# Reviewing a minibinder against an HMG box protein from Rhizophagus irregularis

Target, an HMG box domain-containing protein: MSDDITERVNEDNDTQVEKIISEINIHELFHVGNVKKVIESKNRNPSEEIGSWKLFNKVFKDVCPNYDNIEPMIISRVKTKIWESASANQKSIYATYSQNHNEEIRKIFPGVCPSA

Starting minibinder, 93 residues: DAAAYIIKELKKNGINYSVDNTLEKARIVADLVKSGKISLTDRDLINIMYVLIGNLPKDELKEVAKAFGVDSDGLSMEKMKKKIAVAFARQVN

Predicted structure:
Amino acid sequence: MSDDITERVNEDNDTQVEKIISEINIHELFHVGNVKKVIESKNRNPSEEIGSWKLFNKVFKDVCPNYDNIEPMIISRVKTKIWESASANQKSIYATYSQNHNEEIRKIFPGVCPSA
Amino acid sequence: DAAAYIIKELKKNGINYSVDNTLEKARIVADLVKSGKISLTDRDLINIMYVLIGNLPKDELKEVAKAFGVDSDGLSMEKMKKKIAVAFARQVN
């Protein structure tokens, strides 16, 4: 009987997670146009590299209805469940666009983001 | 509602949390609760930690796990996040 908090988190979340997944347009999450839109967004620093997971998280925020009204732990479970169910081709959209963007940054701004 | 305000403020940094930034913000929240300046439930603390760690890649998440005394070996990212968030809530409350 080691973790009462963990037990309550598991029980409360399952129904809500499935409800929110049913409200998300999976096709829009893995649509190249939406991924490009985030990369080109004026709300991010265009000189900054971006990894594929962070790119997915930004697109998810744009696609998920009522994102700001959903508990962060529920959002985390939803994102994880969707990503784990995604095909290799769907995941590769994020890897490819991330890699292509980061390569363009390295050509234009060699040494722009040195680690300190 | 203190929890809603804190979560809203932390979300302004969005996806750009680092390990050091996560640990700094967690300490600030813990100090506010322990000093009695705010009152947060376990669920509130769990959700706050999910904002701080939710977008960290796995290698950074393992660093945060170590800071909270969570053994990350063999754990999925989601299990790691849950254990970190629960550990935070227990250390604060």
């Amino acid at each position: 009987m080691s973790d009462d908090i963990t037990e309550r988190v598991n029980e409360d979340n399952d129904t809500q997670v499935e409800k929110i997944i049913s409200e998300i347009n999976i096709h829009e999450l893995f649509h190249v146009g939406n991924v490009k839109k985030v990369i080109e967004s004026k709300n991010r620093n265009p000189s900054e590299e971006i990894g594929s997971w962070k790119l997915f998280n930004k697109v998810f925020k744009d696609v998920c209805p009522n994102y700001d009204n959903i508990e962060p732990m529920i959002i985390s479970r939803v994102k994880t469940k969707i990503w784990e169910s995604a095909s290799a081709n769907q995941k590769s959209i994020y890897a490819t666009y991330s890699q292509n963007h980061n390569e363009e940054i390295r050509k234009i701004f060699p040494g722009v983001c040195p680690s300190a | 509602d203190a929890a809603a305000y804190i979560i809203k403020e932390l979300k302004k940094n969005g996806i750009n949390y680092s390990v050091d930034n996560t640990l700094e913000k967690a300490r600030i929240v813990a100090d506010l609760v322990k000093s009695g300046k705010i009152s947060l439930t376990d669920r509130d603390l769990i959700n706050i930690m999910y904002v701080l760690i939710g977008n960290l890649p796995k290698d950074e998440l393992k660093e945060v796990a170590k800071a909270f005394g969570v053994d990350s070996d063999g754990l999925s990212m989601e299990k790691m996040k849950k254990k970190i968030a629960v550990a935070f809530a227990r250390q604060v409350n």

The site centred on target Glu71, in a loop, and the following helix, which carried Pro72, Met73 and Ser76. Binder helix 3 lay across this patch, while binder helix 5 reached target Arg77, Thr80 and the target's N-terminal helix. Every structure and outcome here was computed, and nothing was measured.

## Step 1: p.Asn47Asp, p.Tyr50Leu, p.Gly54Ala and p.Arg90Pro

In binder helix 3, Asn47 hydrogen-bonded to target Glu71 and the Met73 backbone, Tyr50 rested against Pro72, Met73 and Ser76, and Gly54 grazed Trp53 and Lys79. Binder Arg90, in helix 5, bonded to target Asp3 and the Ser2 backbone.

Together, the changes were predicted to weaken binding, and no reliable pose emerged. Aspartate may have repelled target Glu71, or proline distorted helix 5, but neither was tested alone.

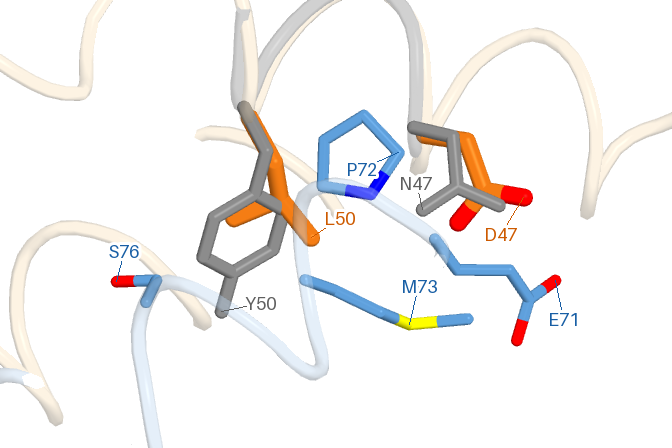
Changes p.Asn47Asp and p.Tyr50Leu are overlaid on the earlier pose, with old side chains gray, new ones orange, and target Glu71, Pro72, Met73 and Ser76 blue. The close-ups each come from a single predicted structure, whose polar contacts are dashed; a bond that most other predictions lack is treated as absent in the text.

## Step 2: p.Lys82Glu

Binder Lys82, in helix 5, touched target Thr6 and hydrogen-bonded to Asn10. Reversing its charge was predicted to be helpful, and this variant became the current lead.

Glu82 kept only the Asn10 bond, while the backbone of binder Ile15 gained a hydrogen bond to target Lys54. That distant gain hinted at a shift in seating, since the local contacts did not explain the improvement.

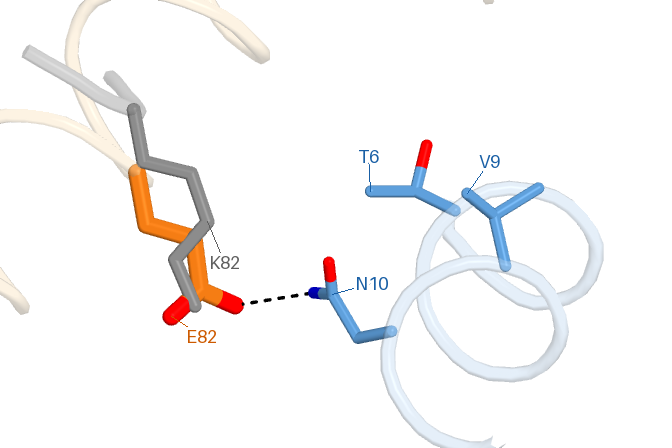
Change p.Lys82Glu is shown with target Thr6, Val9 and Asn10.

## Step 3: p.Ile15Gly, p.Asn16Asp, p.Arg43Tyr and p.Asn47Gln

In a binder loop, Ile15 lay against target Ile50, Lys54 and Lys58, and Asn16 brushed Lys54. In binder helix 3, Arg43 formed a salt bridge with target Glu71, also a partner of Asn47. The variant was a poorer predicted binder than the current lead.

Gly15 lost its contacts, although Asp16 paired with target Lys58. Tyr43 touched target Arg8 and hydrogen-bonded to Glu71, while Gln47 held the Met73 backbone but released Glu71. A looser grip on that glutamate possibly contributed.

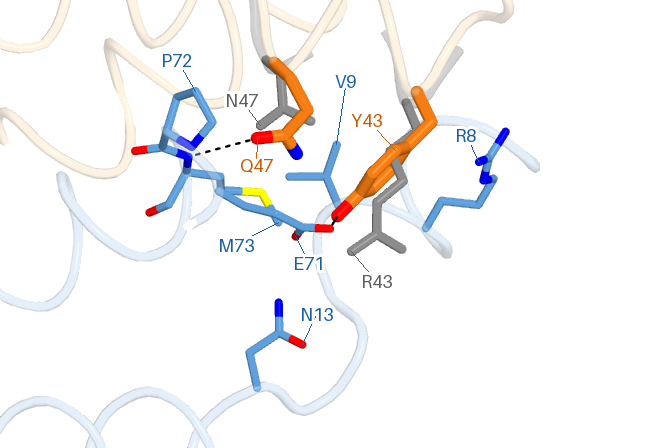
Changes p.Arg43Tyr and p.Asn47Gln appear with target Arg8, Asn13, Glu71, Pro72 and Met73.

## Step 4: p.Glu63Ala

Binder Glu63, in helix 4, had no lasting contact with the target. Alanine was predicted to be harmless but was not kept. It made no stable contact either, which probably explained the indifference.

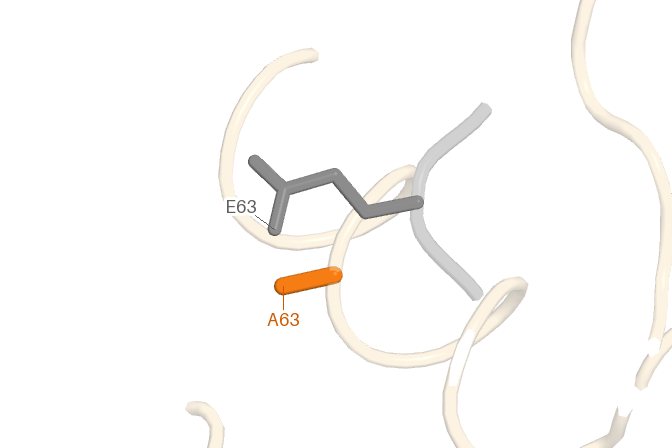
Change p.Glu63Ala is shown with no target residue near enough to draw.

## Step 5: p.Arg43Ile

Isoleucine replaced binder Arg43, the salt-bridge partner of target Glu71. The modelled interaction got much weaker, and the binder could no longer be placed with confidence. A short hydrocarbon side chain presumably offered the carboxylate nothing, whereas the tyrosine of step 3 could still donate a hydrogen bond.

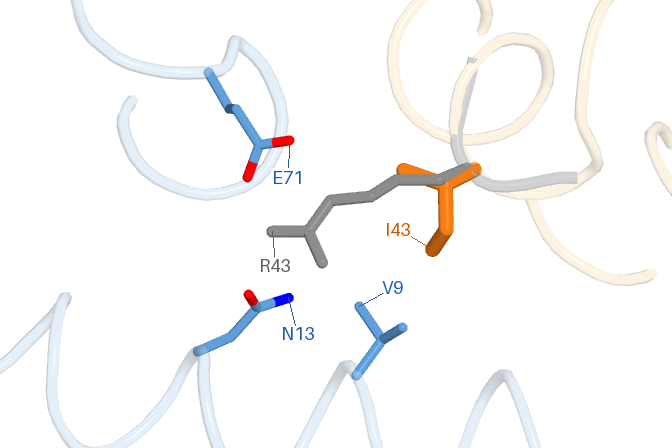
Change p.Arg43Ile is overlaid on the earlier pose beside target Val9, Asn13 and Glu71.

## Step 6: p.Ile7Ser, p.Asn47Asp, p.Met77Asp and p.Lys81Arg

Binder Ile7, in helix 1, grazed target Pro72, and binder Asn47 linked Glu71 with the Met73 backbone. In binder helix 5, Met77 skimmed target Glu84, and Lys81 hydrogen-bonded to Ser76 and Thr80.

This set was predicted to be very harmful, leaving the pose uncertain. Both new aspartates would have sat near target glutamates, making repulsion plausible, though no single change could be blamed.

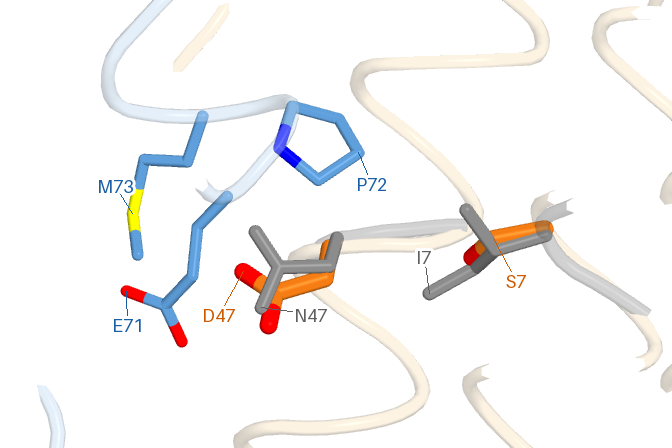
Changes p.Asn47Asp and p.Ile7Ser are overlaid on the earlier pose near target Glu71, Pro72 and Met73.

## Step 7: p.Asn47Ile

Binder Asn47 nestled against target Glu71 and Pro72 while hydrogen-bonding to Glu71 and the Met73 backbone. Isoleucine alone was predicted to weaken binding greatly. No dependable pose remained, probably because an amide can both donate and accept hydrogen bonds and isoleucine's side chain can do neither.

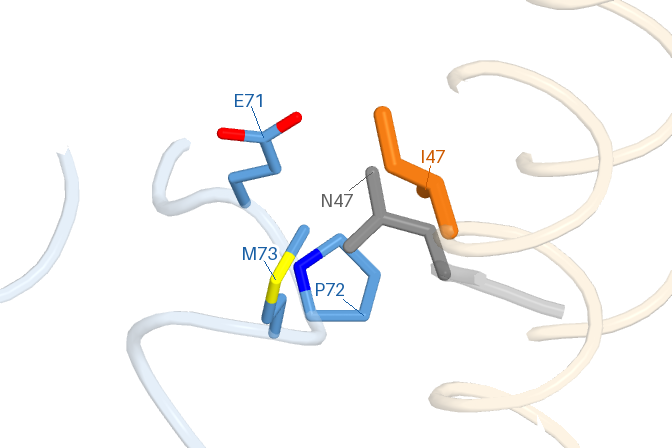
Change p.Asn47Ile is shown with target Glu71, Pro72 and Met73.

## Step 8: p.Glu78His

Binder Glu78, in helix 5, made only glancing contact with target Arg77 and Thr80. Histidine left predicted binding about the same, so the current lead stood. The ring settled against Arg77, apparently adding too little to matter.

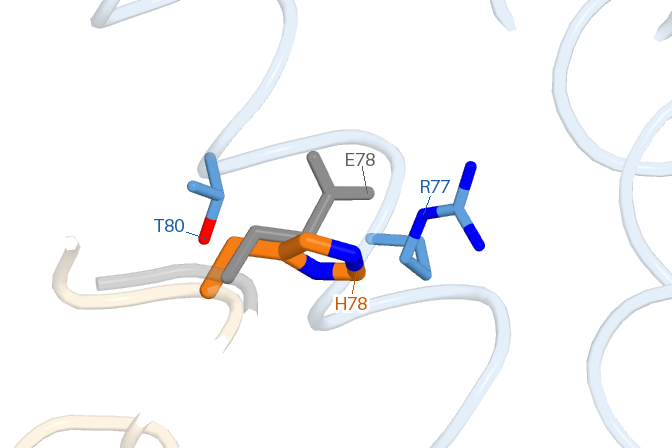
Change p.Glu78His appears beside target Arg77 and Thr80.

## Step 9: p.Lys11Met

From helix 1, binder Lys11 lightly touched target Tyr67, Asp68, Ile70 and Pro72. The change was predicted to be harmless, without benefit, and was not carried forward. Met11 leaned on target Tyr67, and binder Arg90 gained contact with target Ile5, suggesting that extra packing at these edges counted for little.

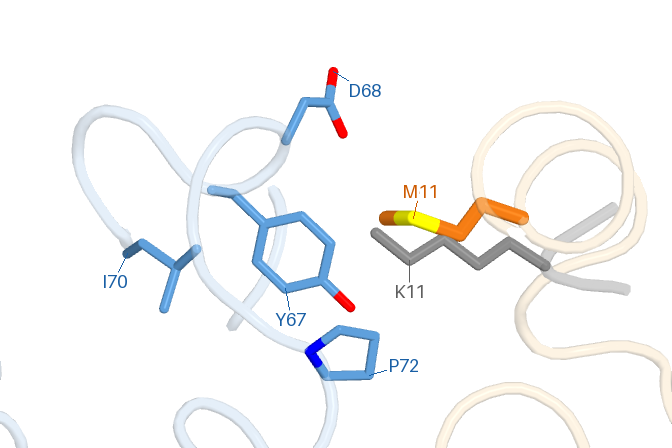
Change p.Lys11Met is shown with target Tyr67, Asp68, Ile70 and Pro72.

## Step 10: p.Asn16Trp, p.Arg43Ile, p.Asn47Asp and p.Tyr50Phe

Binder Asn16 brushed target Lys54, binder Arg43 and Asn47 both held Glu71, and binder Tyr50 covered Pro72, Met73 and Ser76. The result was a far poorer predicted binder, with no trustworthy pose. Since p.Arg43Ile had been very damaging alone, it may have sufficed here, leaving the other changes hard to judge.

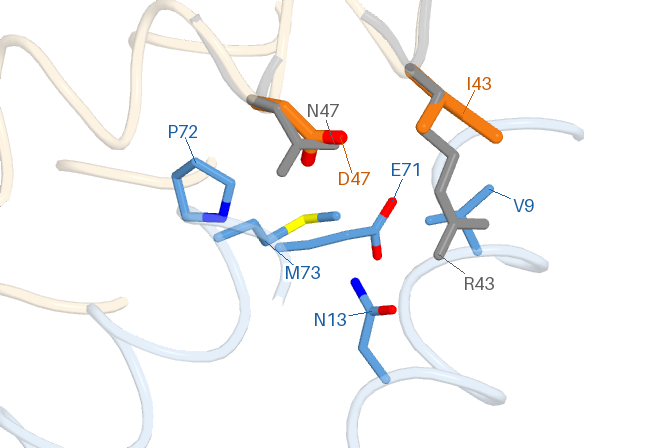
Changes p.Asn47Asp and p.Arg43Ile are overlaid on the earlier pose near target Val9, Asn13, Glu71, Pro72 and Met73.

## Step 11: p.Tyr50Val

Valine replaced binder Tyr50, which spanned target Pro72, Met73 and Ser76. The modelled interaction weakened sharply, and the binder's placement became unclear. Aromatic rings pack well against proline and methionine, and valine was likely too small to cover them, besides being less suited to a helix.

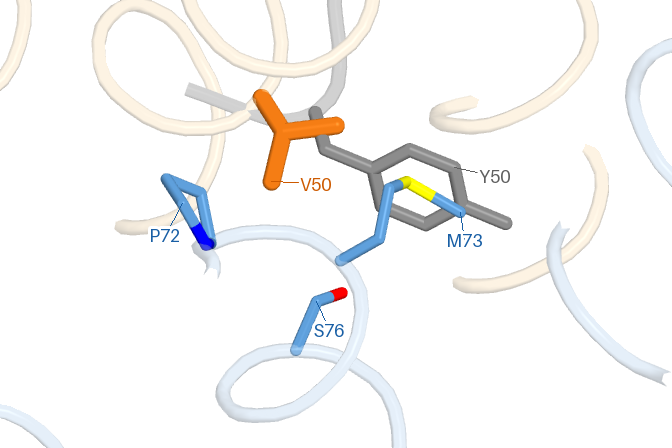
Change p.Tyr50Val is overlaid on the earlier pose with target Pro72, Met73 and Ser76.

## Step 12: p.Asn47Val

Binder Asn47, the link between target Glu71 and the Met73 backbone, became valine. This was predicted to be severely harmful, and no reliable complex emerged. Valine is close to asparagine in size, so lost polarity or its branched shape seemed likelier causes than bulk.

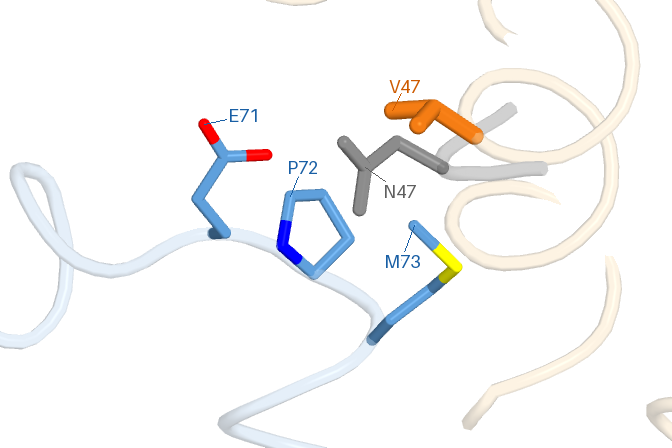
Change p.Asn47Val appears with target Glu71, Pro72 and Met73.

## Step 13: p.Asn47Arg

A positive charge replaced binder Asn47, which contacted target Glu71, Pro72 and Met73. Predicted binding fell far below that of the current lead, with no convincing pose. Although its charge complemented Glu71, arginine was probably too long, and its side chain could not accept a hydrogen bond from the target backbone.

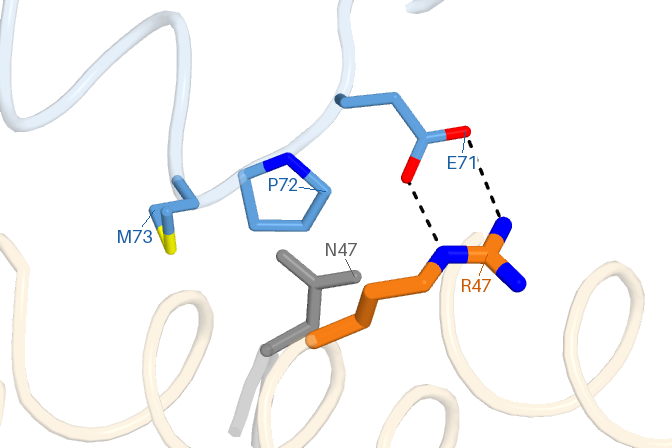
Change p.Asn47Arg is shown beside target Glu71, Pro72 and Met73.

## Step 14: p.Lys81Gln

Binder Lys81, in helix 5, hydrogen-bonded to target Ser76 and Thr80. Glutamine was predicted to strengthen binding greatly and joined p.Lys82Glu in the current lead.

Gln81 kept only the Thr80 bond, while binder Glu78 gained a salt bridge to the target's own Lys81. Removing a positive charge plausibly suited a target helix bearing Arg77, Lys79 and Lys81.

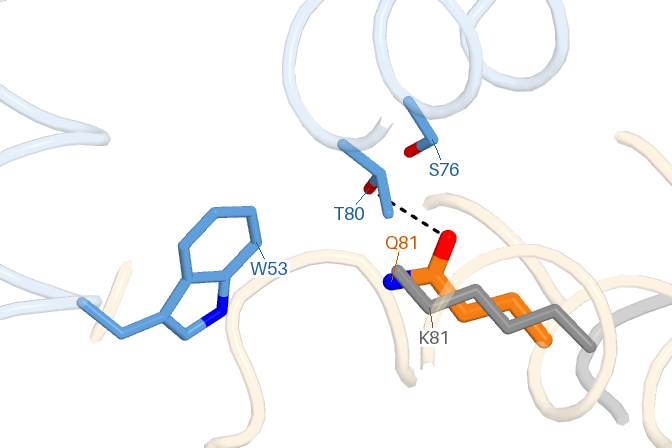
Change p.Lys81Gln is shown with target Trp53, Ser76 and Thr80.

## Step 15: p.Ile15Gly

Binder loop residue Ile15 rested on target Ile50, Lys54 and Lys58, with a backbone hydrogen bond to Lys54. Removing its side chain was predicted to be harmless, and the current lead was retained. Gly15 made no lasting contact, and binder Tyr17 also lost its backbone bond to Lys54, suggesting that this loop contributed little.

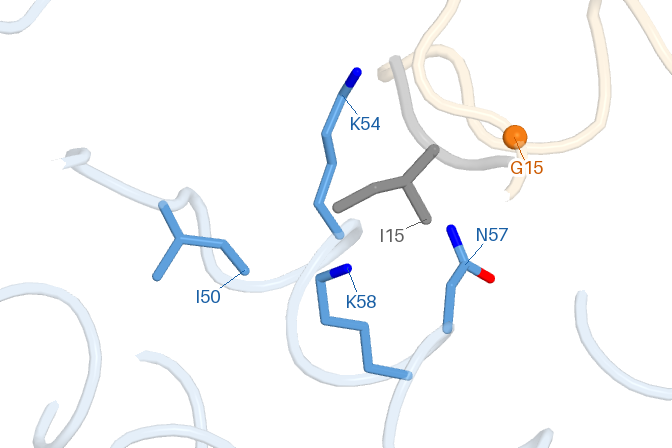
Change p.Ile15Gly appears with target Ile50, Lys54, Asn57 and Lys58.

## Step 16: p.Ile15Gly, p.Thr41Ser, p.Pro57Asp and p.Phe88Tyr

In the binder's loops, Ile15 touched target Ile50, Lys54 and Lys58, and Pro57 lay against target Trp53. Binder Thr41, in a loop, and Phe88, in helix 5, had no regular target partners. The modelled interaction got stronger, and all four changes entered the current lead.

Gly15, Ser41 and Tyr88 made no stable target contacts, and binder Tyr17 again lost its bond. Asp57 grazed target Trp53 and Lys54, while binder Glu60 gained a salt bridge to Lys54. Added negative charge near that lysine may have helped, but only p.Ile15Gly had been tested alone, with a neutral result.

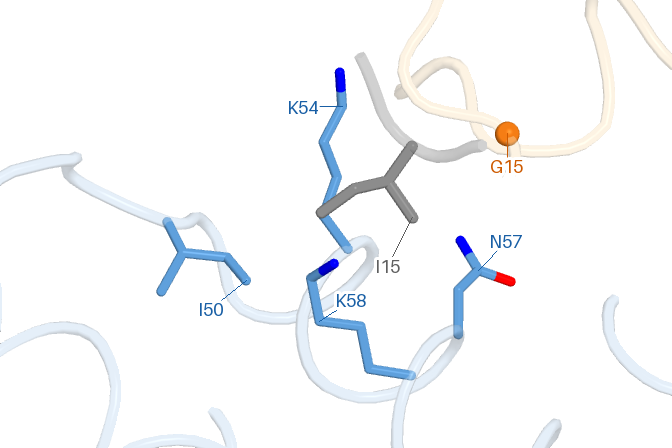
Change p.Ile15Gly in the combined variant is shown with target Ile50, Lys54, Asn57 and Lys58.

## The design with p.Ile15Gly, p.Thr41Ser, p.Pro57Asp, p.Lys81Gln, p.Lys82Glu and p.Phe88Tyr

Step 16 gave the best design overall, a far better predicted binder than the start, with a confidently modelled interface.

Final sequence: DAAAYIIKELKKNGGNYSVDNTLEKARIVADLVKSGKISLSDRDLINIMYVLIGNLDKDELKEVAKAFGVDSDGLSMEKMQEKIAVAYARQVN

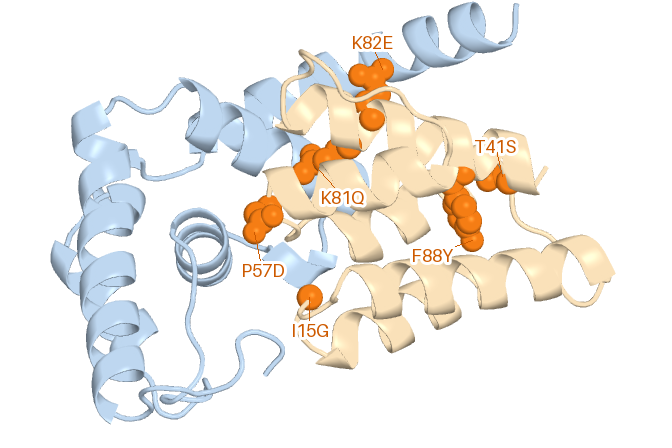
The final complex shows the target in pale blue, the binder in pale orange, and side chains differing from the start as orange spheres.

## What the predictions favored

Binder helix 3 appeared to carry the interface. The predictions favored positively charged Arg43 for target Glu71, the short amide of Asn47 for Glu71 and the Met73 backbone, and aromatic Tyr50 over Pro72 and Met73. Binder Ile46 and Val51 also packed there but were never varied.

Around this core, they favored less positive charge on the binder: neutral, polar Gln81 facing target Thr80, and Glu82 beside it. Binder Glu78 ended up paired with target Arg77 and Lys81, and binder Glu60 with target Lys54. Binder positions 11, 15, 63 and 78 tolerated the single changes tried.

The predictions argued against isoleucine at binder position 43, valine at 50, and branched hydrocarbons or arginine at 47. Aspartate at 47 also looked unfavorable, although it was only tried alongside other changes.